# Reading a nanobody interface on a bacterial tRNA methyltransferase

The binder covered an exposed strand of the target, a bacterial tRNA (cytidine(34)-2'-O)-methyltransferase, along with neighbouring loops and helices. The binder was a 125-residue nanobody, numbered here sequentially rather than by an antibody scheme.

Target sequence: MFHLALYHPEIPPNTGNIGRLCLGIGAALHVVHPIAFSMSDKAVRRAGLDYWKHVTIMEHDNEEAFWSWAHGRRVHLYSTHGKHPYTCCKYQKGDVLLFGRETLGLPKALIAEKSAWRIPFTGPIRSLNLSNAVSVVAYEALQQIQPALFTEEP

Starting binder: QVQLQESGGGLVQAGGSLRLSCAASGGTLSNYNMGWFRQAPGKEREFVAASNGSGDNTYYADSVRGRFTISRDNAKNTVYLEMNSLKPEDTAVYYCAANEAKYGTRLGTRGYDFWGQGTQVTVSS

Co-folded model of the target and the binder:
Amino acid sequence: MFHLALYHPEIPPNTGNIGRLCLGIGAALHVVHPIAFSMSDKAVRRAGLDYWKHVTIMEHDNEEAFWSWAHGRRVHLYSTHGKHPYTCCKYQKGDVLLFGRETLGLPKALIAEKSAWRIPFTGPIRSLNLSNAVSVVAYEALQQIQPALFTEEP
Amino acid sequence: QVQLQESGGGLVQAGGSLRLSCAASGGTLSNYNMGWFRQAPGKEREFVAASNGSGDNTYYADSVRGRFTISRDNAKNTVYLEMNSLKPEDTAVYYCAANEAKYGTRLGTRGYDFWGQGTQVTVSS
């Protein structure tokens, strides 16, 4: 399957919602530390409700640990500053989808080095809520990787 | 508090097989996600395999996929790591680890609360 990775997530309910999404689509949740809350916190687990015990989680101690783990994997970054829409990305099994902080997104130096995909929106907002942004991208990736899920039921 | 004890390590020739055991006491295995980790000299402890609390999902590092198998024996309250087609690169101290199932399965060292003392596996060329 593919991986949904959160760079220094800040808001426990967003992380919990994304964990529930991961379970629903067979993805693994990654969290890149430092963060200001515990992944065992009730605020995280309540967003996952009865599902949280089934979620697969990897907590990376820092950015260096994350990139060491990601070595040899395809990593796609998402930013409001990205040049190309996320629908232009070609997704494959095992890909890593990396999302930034709720307040600051991904570091600018990282985006400059590796480039990023953009999630377009038309209204007067700075960005979508993190859990919404992750869901939109994850389902585009899912549709590409498992198109049979999106065919008509007999 | 659950306590974990590894056994079954030793010296084996490349291409050989070995089975590690992790006996749990002070807790019921089905209430815990279980993981195997390893640490070669001078390296960080790395993920090898995991089994969720119900035992119906297993996870493997890419370097061991297809060669290693994690399994559980609830009657013996024991988790196993069956290692086949061993390579010199598999030489390490192997650790068993656990966290309560309600916190989700971890694929890295962070989030595991309980650790065994480790067992040495040495693969000679």

The target strand ran from Thr56 to Glu59. The binder's CDR3 loop lay alongside it, forming backbone hydrogen bonds through Thr105 and Leu107, while binder Arg106 and Arg110 made salt bridges with target Glu59 and Asp61, respectively. Every substitution tested was in CDR3 unless noted.

All structures and binding outcomes here were computed, not measured. Each round modified the working design, the best so far, and was judged against it.

## Round 1: Tyr103 to Phe and Gly104 to Asn

Together, these substitutions weakened predicted binding. Tyr103 had rested against target Ser40 and Arg45, and Gly104 had grazed target Trp52, Lys53, Val55 and Ile57. The variant had no reliable pose. Asparagine may have crowded that space, but the two effects could not be separated.

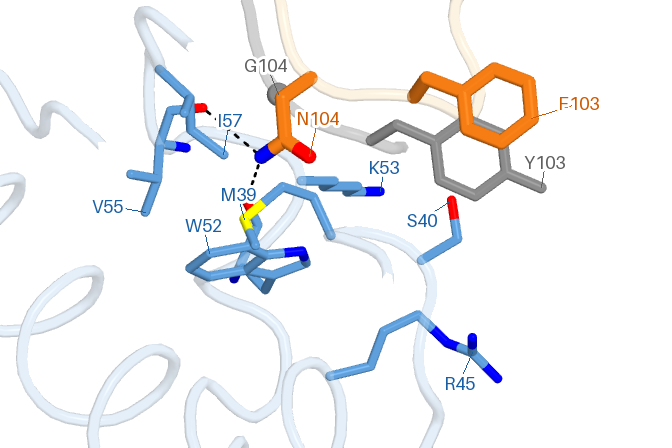
Tyr103 to Phe and Gly104 to Asn near target Ser40, Arg45 and Trp52, with old side chains gray, new ones orange and target residues blue. The close-ups each come from a single predicted structure, whose polar contacts are dashed; the text follows the consensus of the predictions, so the two can differ.

## Round 2: Arg106 to Leu

With Leu106, the binder was expected to bind less tightly. Arginine had lain against target Ile57 and Glu59, pairing with the latter's charge. Leucine offered only hydrocarbon, which plausibly explained why no dependable pose emerged.

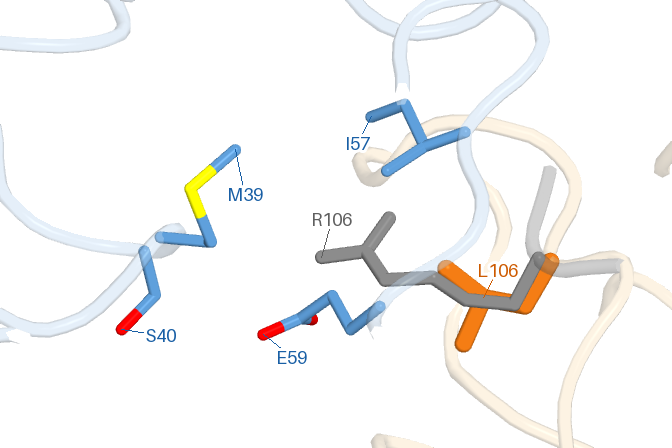
Arg106 to Leu beside target Ile57 and Glu59.

## Round 3: Arg106 to Ile

The computed verdict on Ile106 was a large loss of affinity. The complex could not be modelled with confidence. Short, branched and nonpolar, isoleucine had no means of replacing the salt bridge to target Glu59.

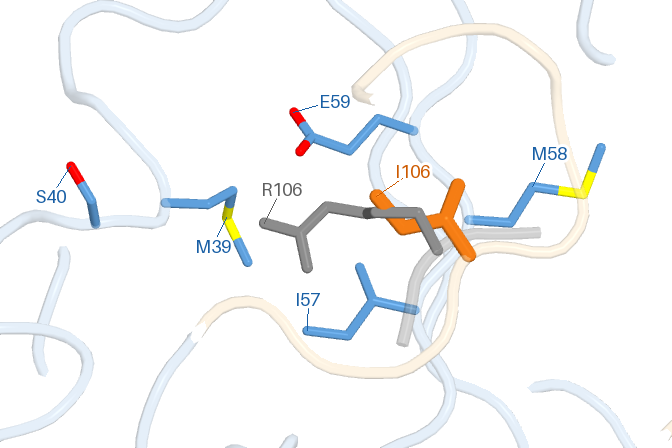
Arg106 to Ile near target Ile57, Met58 and Glu59.

## Round 4: Gly104 to Lys and Leu107 to Asp

Once both were in the sequence, predicted affinity was much lower. Leu107 had leaned on target Thr56 and bonded backbone to backbone with target Ile57. The variant's placement was uncertain. Either a long chain replacing glycine or a charge replacing leucine could have been responsible.

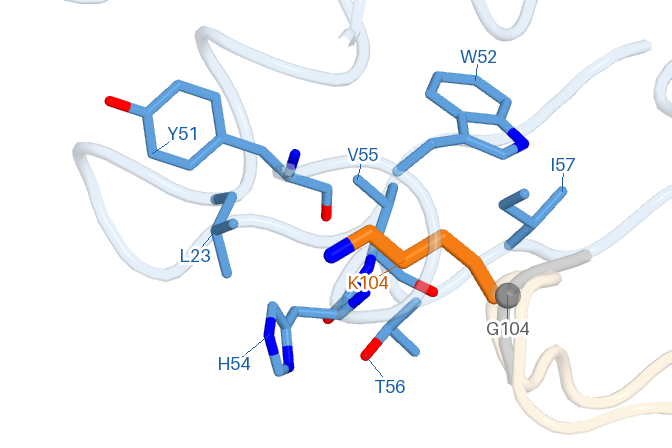
Gly104 to Lys, laid onto the earlier pose, near target Trp52, Val55 and Ile57.

## Round 5: Gly108 to Pro

The prediction classed Pro108 as strongly affinity-reducing. Glycine had only brushed target Met58, yet the variant lacked a credible pose. Proline restricts the backbone and removes its amide hydrogen, so it may have distorted the loop beside the strand.

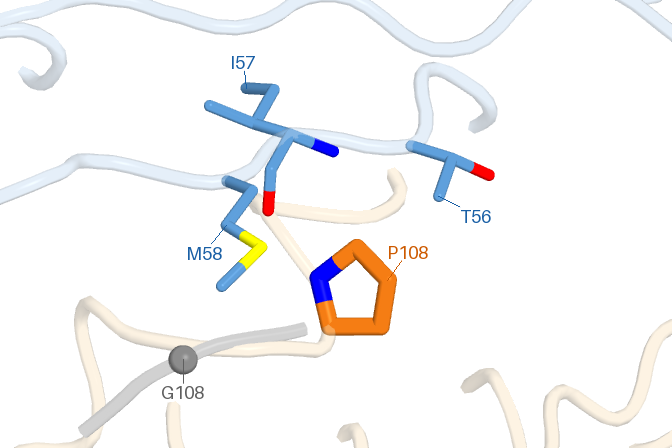
Gly108 to Pro, laid onto the earlier pose, beside target Thr56, Ile57 and Met58.

## Round 6: Gly111 to Gln

Modelled binding with Gln111 worsened sharply. Gly111 had made only glancing contact with target Glu59, too little to explain the loss of a trustworthy pose. Perhaps the loop needed glycine's flexibility or small size here.

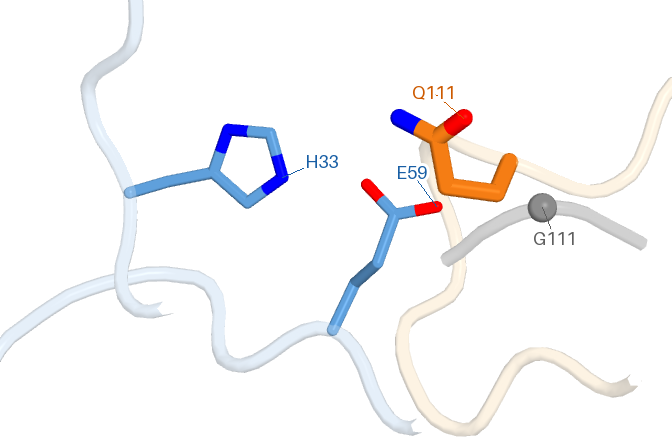
Gly111 to Gln near target His33 and Glu59.

## Round 7: Thr105 to Met and Leu107 to Thr

This pair made the binder less sticky in the model. The pose changed, with the backbone bonds of position 105 moving from target Val55 and Ile57 to Ile57 and Glu59. Met105 lay against target Met58. Thr107 gave up leucine's contacts, instead touching target Met58 and Trp69 and hydrogen-bonding to target His60. The loop had apparently slid along the strand into a less favorable alignment.

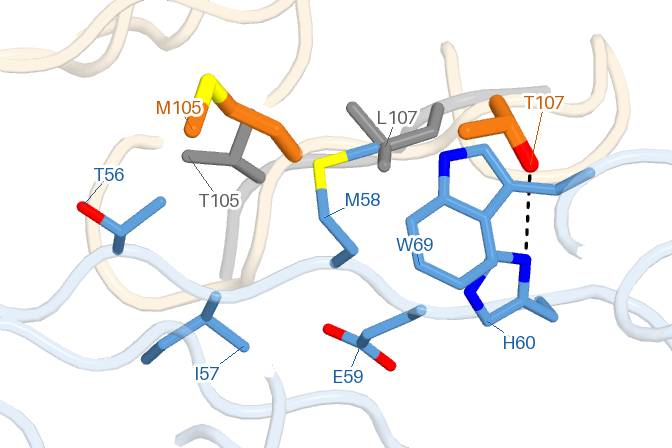
Thr105 to Met and Leu107 to Thr, with the old binder laid onto the new pose, near target Ile57, Met58, His60 and Trp69.

## Round 8: Tyr59 to Ala

Following this CDR2 substitution, the binder was predicted to bind about as tightly as before. Binder Tyr59 had touched and hydrogen-bonded to target Thr56, whereas alanine made no lasting contact. That interaction therefore seemed dispensable, although with no gain the working design kept tyrosine.

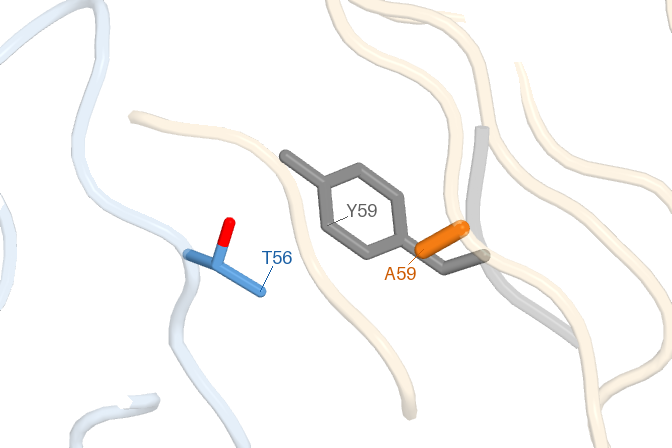
Tyr59 to Ala beside target Thr56.

## Round 9: Arg106 to Glu

For Glu106, the prediction pointed to a steep drop in affinity. No convincing pose remained. An acid now stood where arginine had paired with target Glu59, probably turning attraction into repulsion.

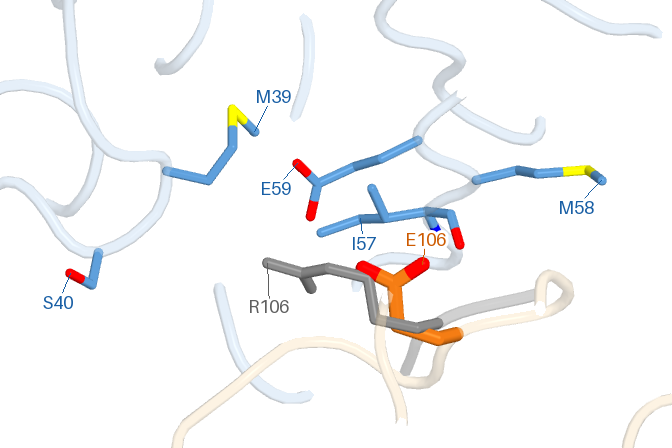
Arg106 to Glu near target Ile57 and Glu59.

## Round 10: Lys102 to Thr and Arg106 to His

With both substitutions present, computed affinity was lower. Lys102 had only skimmed target Arg45, Trp52 and Lys53, and the variant's pose was unresolved. Histidine, shorter than arginine and usually neutral, may have served target Glu59 poorly, though Thr102 could also have contributed.

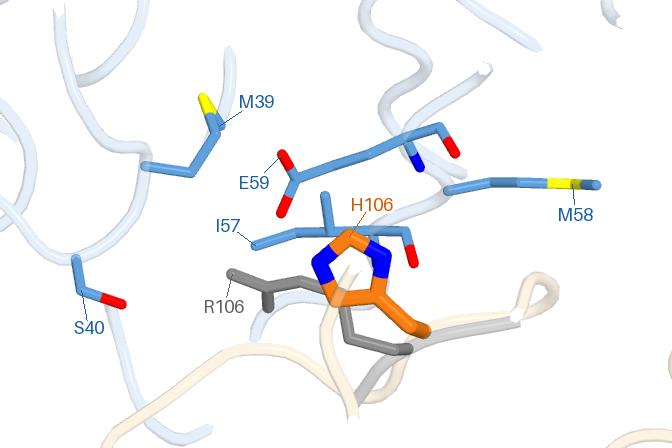
Arg106 to His, laid onto the earlier pose, near target Ile57 and Glu59.

## Round 11: Thr105 to Phe

Phe105 was classed as strongly affinity-enhancing in the prediction. It preserved threonine's backbone bonds to target Val55 and Ile57 and added packing against target Thr56. The broad ring probably covered the face of the strand and steadied the pairing. Phe105 entered the working design.

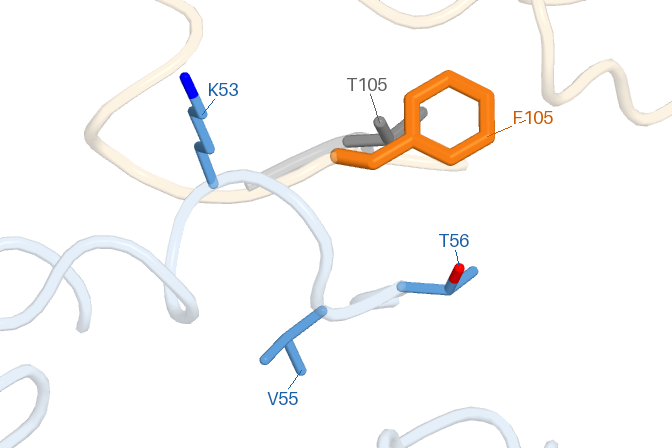
Thr105 to Phe beside target Lys53, Val55 and Thr56.

## Round 12: Tyr103 to Ala

Predicted binding with Ala103 held roughly steady. The ring's contacts with target Ser40 and Arg45 disappeared, and a backbone hydrogen bond to target Trp52 appeared. Either the ring contributed little or the new bond compensated. The working design retained Tyr103.

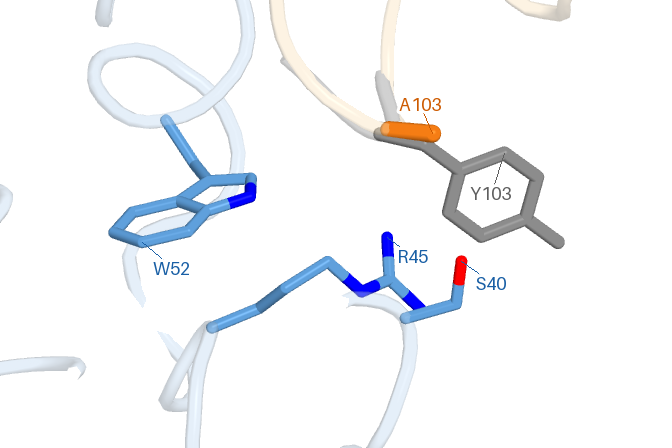
Tyr103 to Ala near target Ser40, Arg45 and Trp52.

## Round 13: Ala101 to Glu

Glu101 made the modelled binder stickier toward the target. Alanine had scarcely reached target Lys53, while the longer glutamate packed against it. Opposite charges may have helped, although no salt bridge was seen. Glu101 was carried forward alongside Phe105.

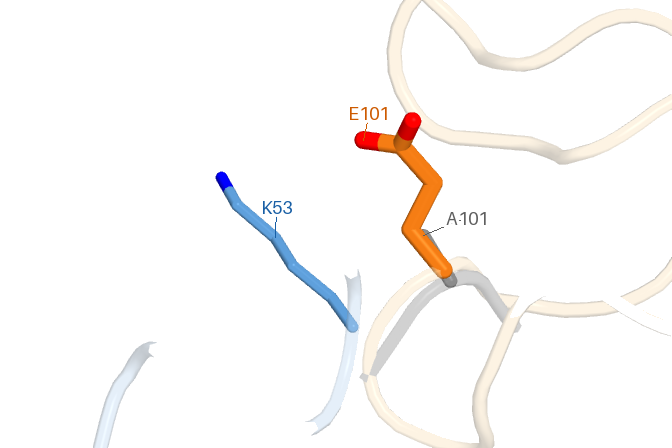
Ala101 to Glu beside target Lys53.

## Round 14: Gly104 to Phe

With Phe104, the binder was expected to bind far less tightly. It had no reliable placement on the target. Glycine's light contacts with target Trp52, Lys53, Val55 and Ile57 probably marked a tight space or turn, a reading consistent with the paired Asn104 and Lys104 variants.

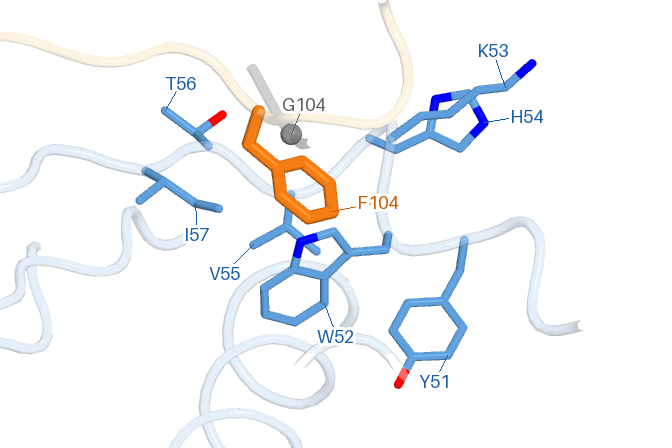
Gly104 to Phe, laid onto the earlier pose, near target Trp52, Lys53, Val55 and Ile57.

## Round 15: Arg106 to Tyr

The computed verdict on Tyr106 was no real difference. Tyrosine kept the packing on target Ile57, lay against target Glu59 and replaced the salt bridge with a hydrogen bond. Elsewhere, binder Tyr103 gained a backbone bond to target Trp52, and binder Leu107 lost a contact it had acquired with target Met58. A long hydrogen-bond donor apparently sufficed without a positive charge. Arg106 stayed.

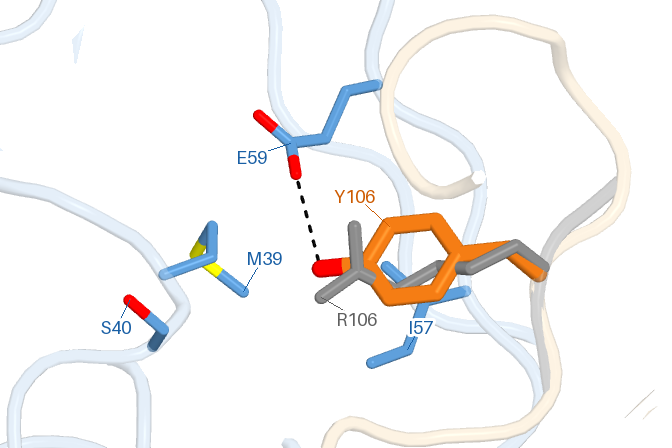
Arg106 to Tyr beside target Ile57 and Glu59.

## Round 16: Arg106 to Thr

Once Thr106 was in place, predicted affinity was much lower. The pose became uncertain. Threonine carries a hydroxyl, as tyrosine does, but was probably too short to span target Ile57 and reach Glu59.

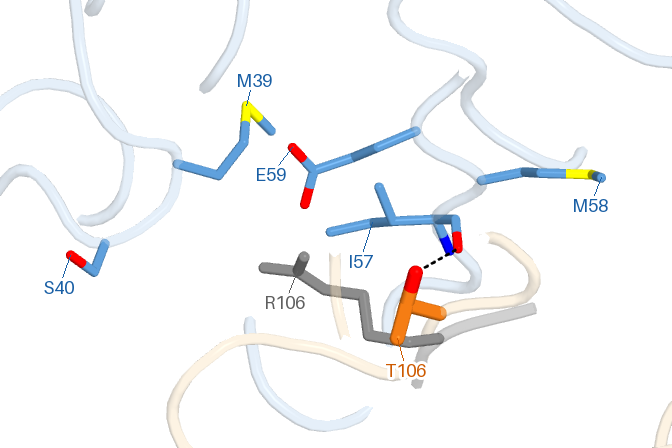
Arg106 to Thr near target Ile57 and Glu59.

## Round 17: Leu107 to Val and Gly108 to Ser

The prediction placed this pair in the affinity-enhancing class. Valine maintained leucine's packing on target Thr56 and Met58 and its backbone bond to target Ile57. Where glycine had grazed target Met58, serine nestled against Met58 and Glu59 and hydrogen-bonded to the Glu59 backbone.

Binder Tyr59 also gained packing on target Thr56 and Met58, and binder Arg106 bonded to the backbone of target Met39. Serine's new bond was a plausible contributor, but neither substitution was tested alone. Both joined the working design.

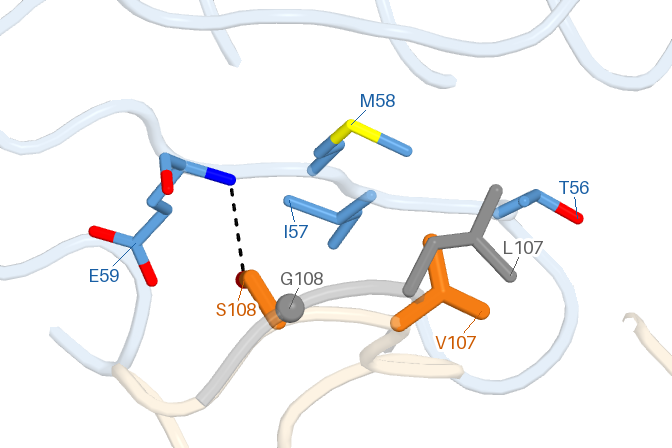
Leu107 to Val and Gly108 to Ser along target Thr56, Ile57, Met58 and Glu59.

## Round 18: Phe105 to Val

Modelled binding with Val105 worsened greatly. Phenylalanine had covered target Thr56 while its backbone paired with the strand, and valine yielded no dependable pose. Losing the ring probably mattered, but could not explain everything, since the similarly sized threonine had supported a pose at the start. Phe105 was kept.

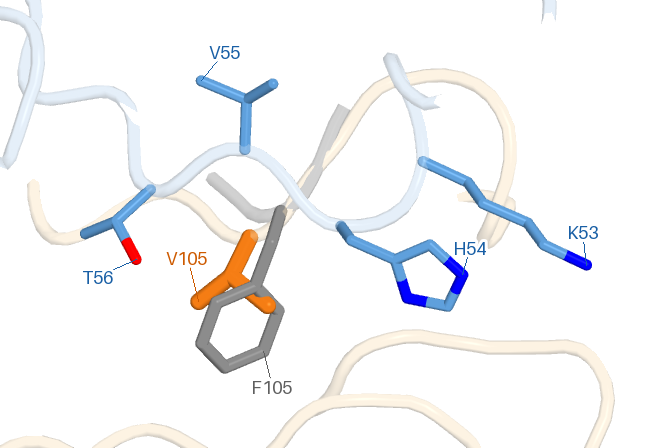
Phe105 to Val near target Lys53, Val55 and Thr56.

## What this target wanted

The best design came from round 17 and carried Glu101, Phe105, Val107 and Ser108. It had a confidently modelled interface and far better predicted binding than the starting nanobody.

Final binder: QVQLQESGGGLVQAGGSLRLSCAASGGTLSNYNMGWFRQAPGKEREFVAASNGSGDNTYYADSVRGRFTISRDNAKNTVYLEMNSLKPEDTAVYYCAANEEKYGFRVSTRGYDFWGQGTQVTVSS

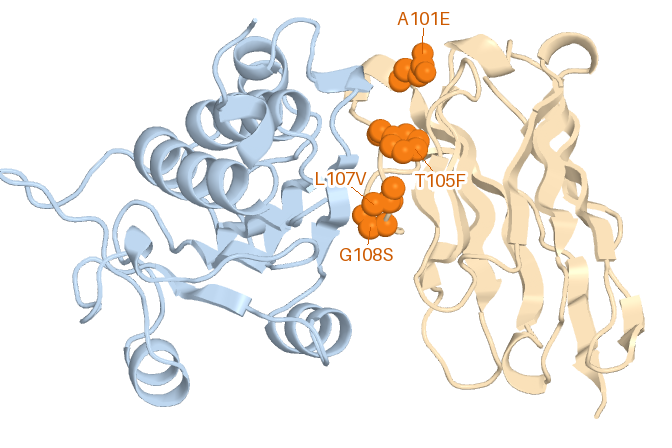
The whole final complex, with the target pale blue, the binder pale orange and side chains that differ from the start as orange spheres.

The predictions favored a CDR3 paired backbone to backbone with target Val55 and Ile57, with binder positions 105 to 108 carrying the core. They favored phenylalanine at 105 over target Thr56, and a long hydrogen-bond donor at 106, arginine or tyrosine, reaching target Glu59. Nonpolar valine at 107 and small, polar serine at 108 were favored as a pair.

At the edges, binder Arg110 and framework Asp62 formed salt bridges with target Asp61 and Arg73, respectively, though neither was varied. Glutamate was favored at binder position 101, even though its contact with target Lys53 was not evident in the final interface. Binder Tyr59 and Tyr103 each tolerated alanine.

The predictions argued against replacing binder Gly104 or Gly111 with the larger residues tried, against valine at 105 or proline at 108, and against short, purely nonpolar or acidic side chains at 106.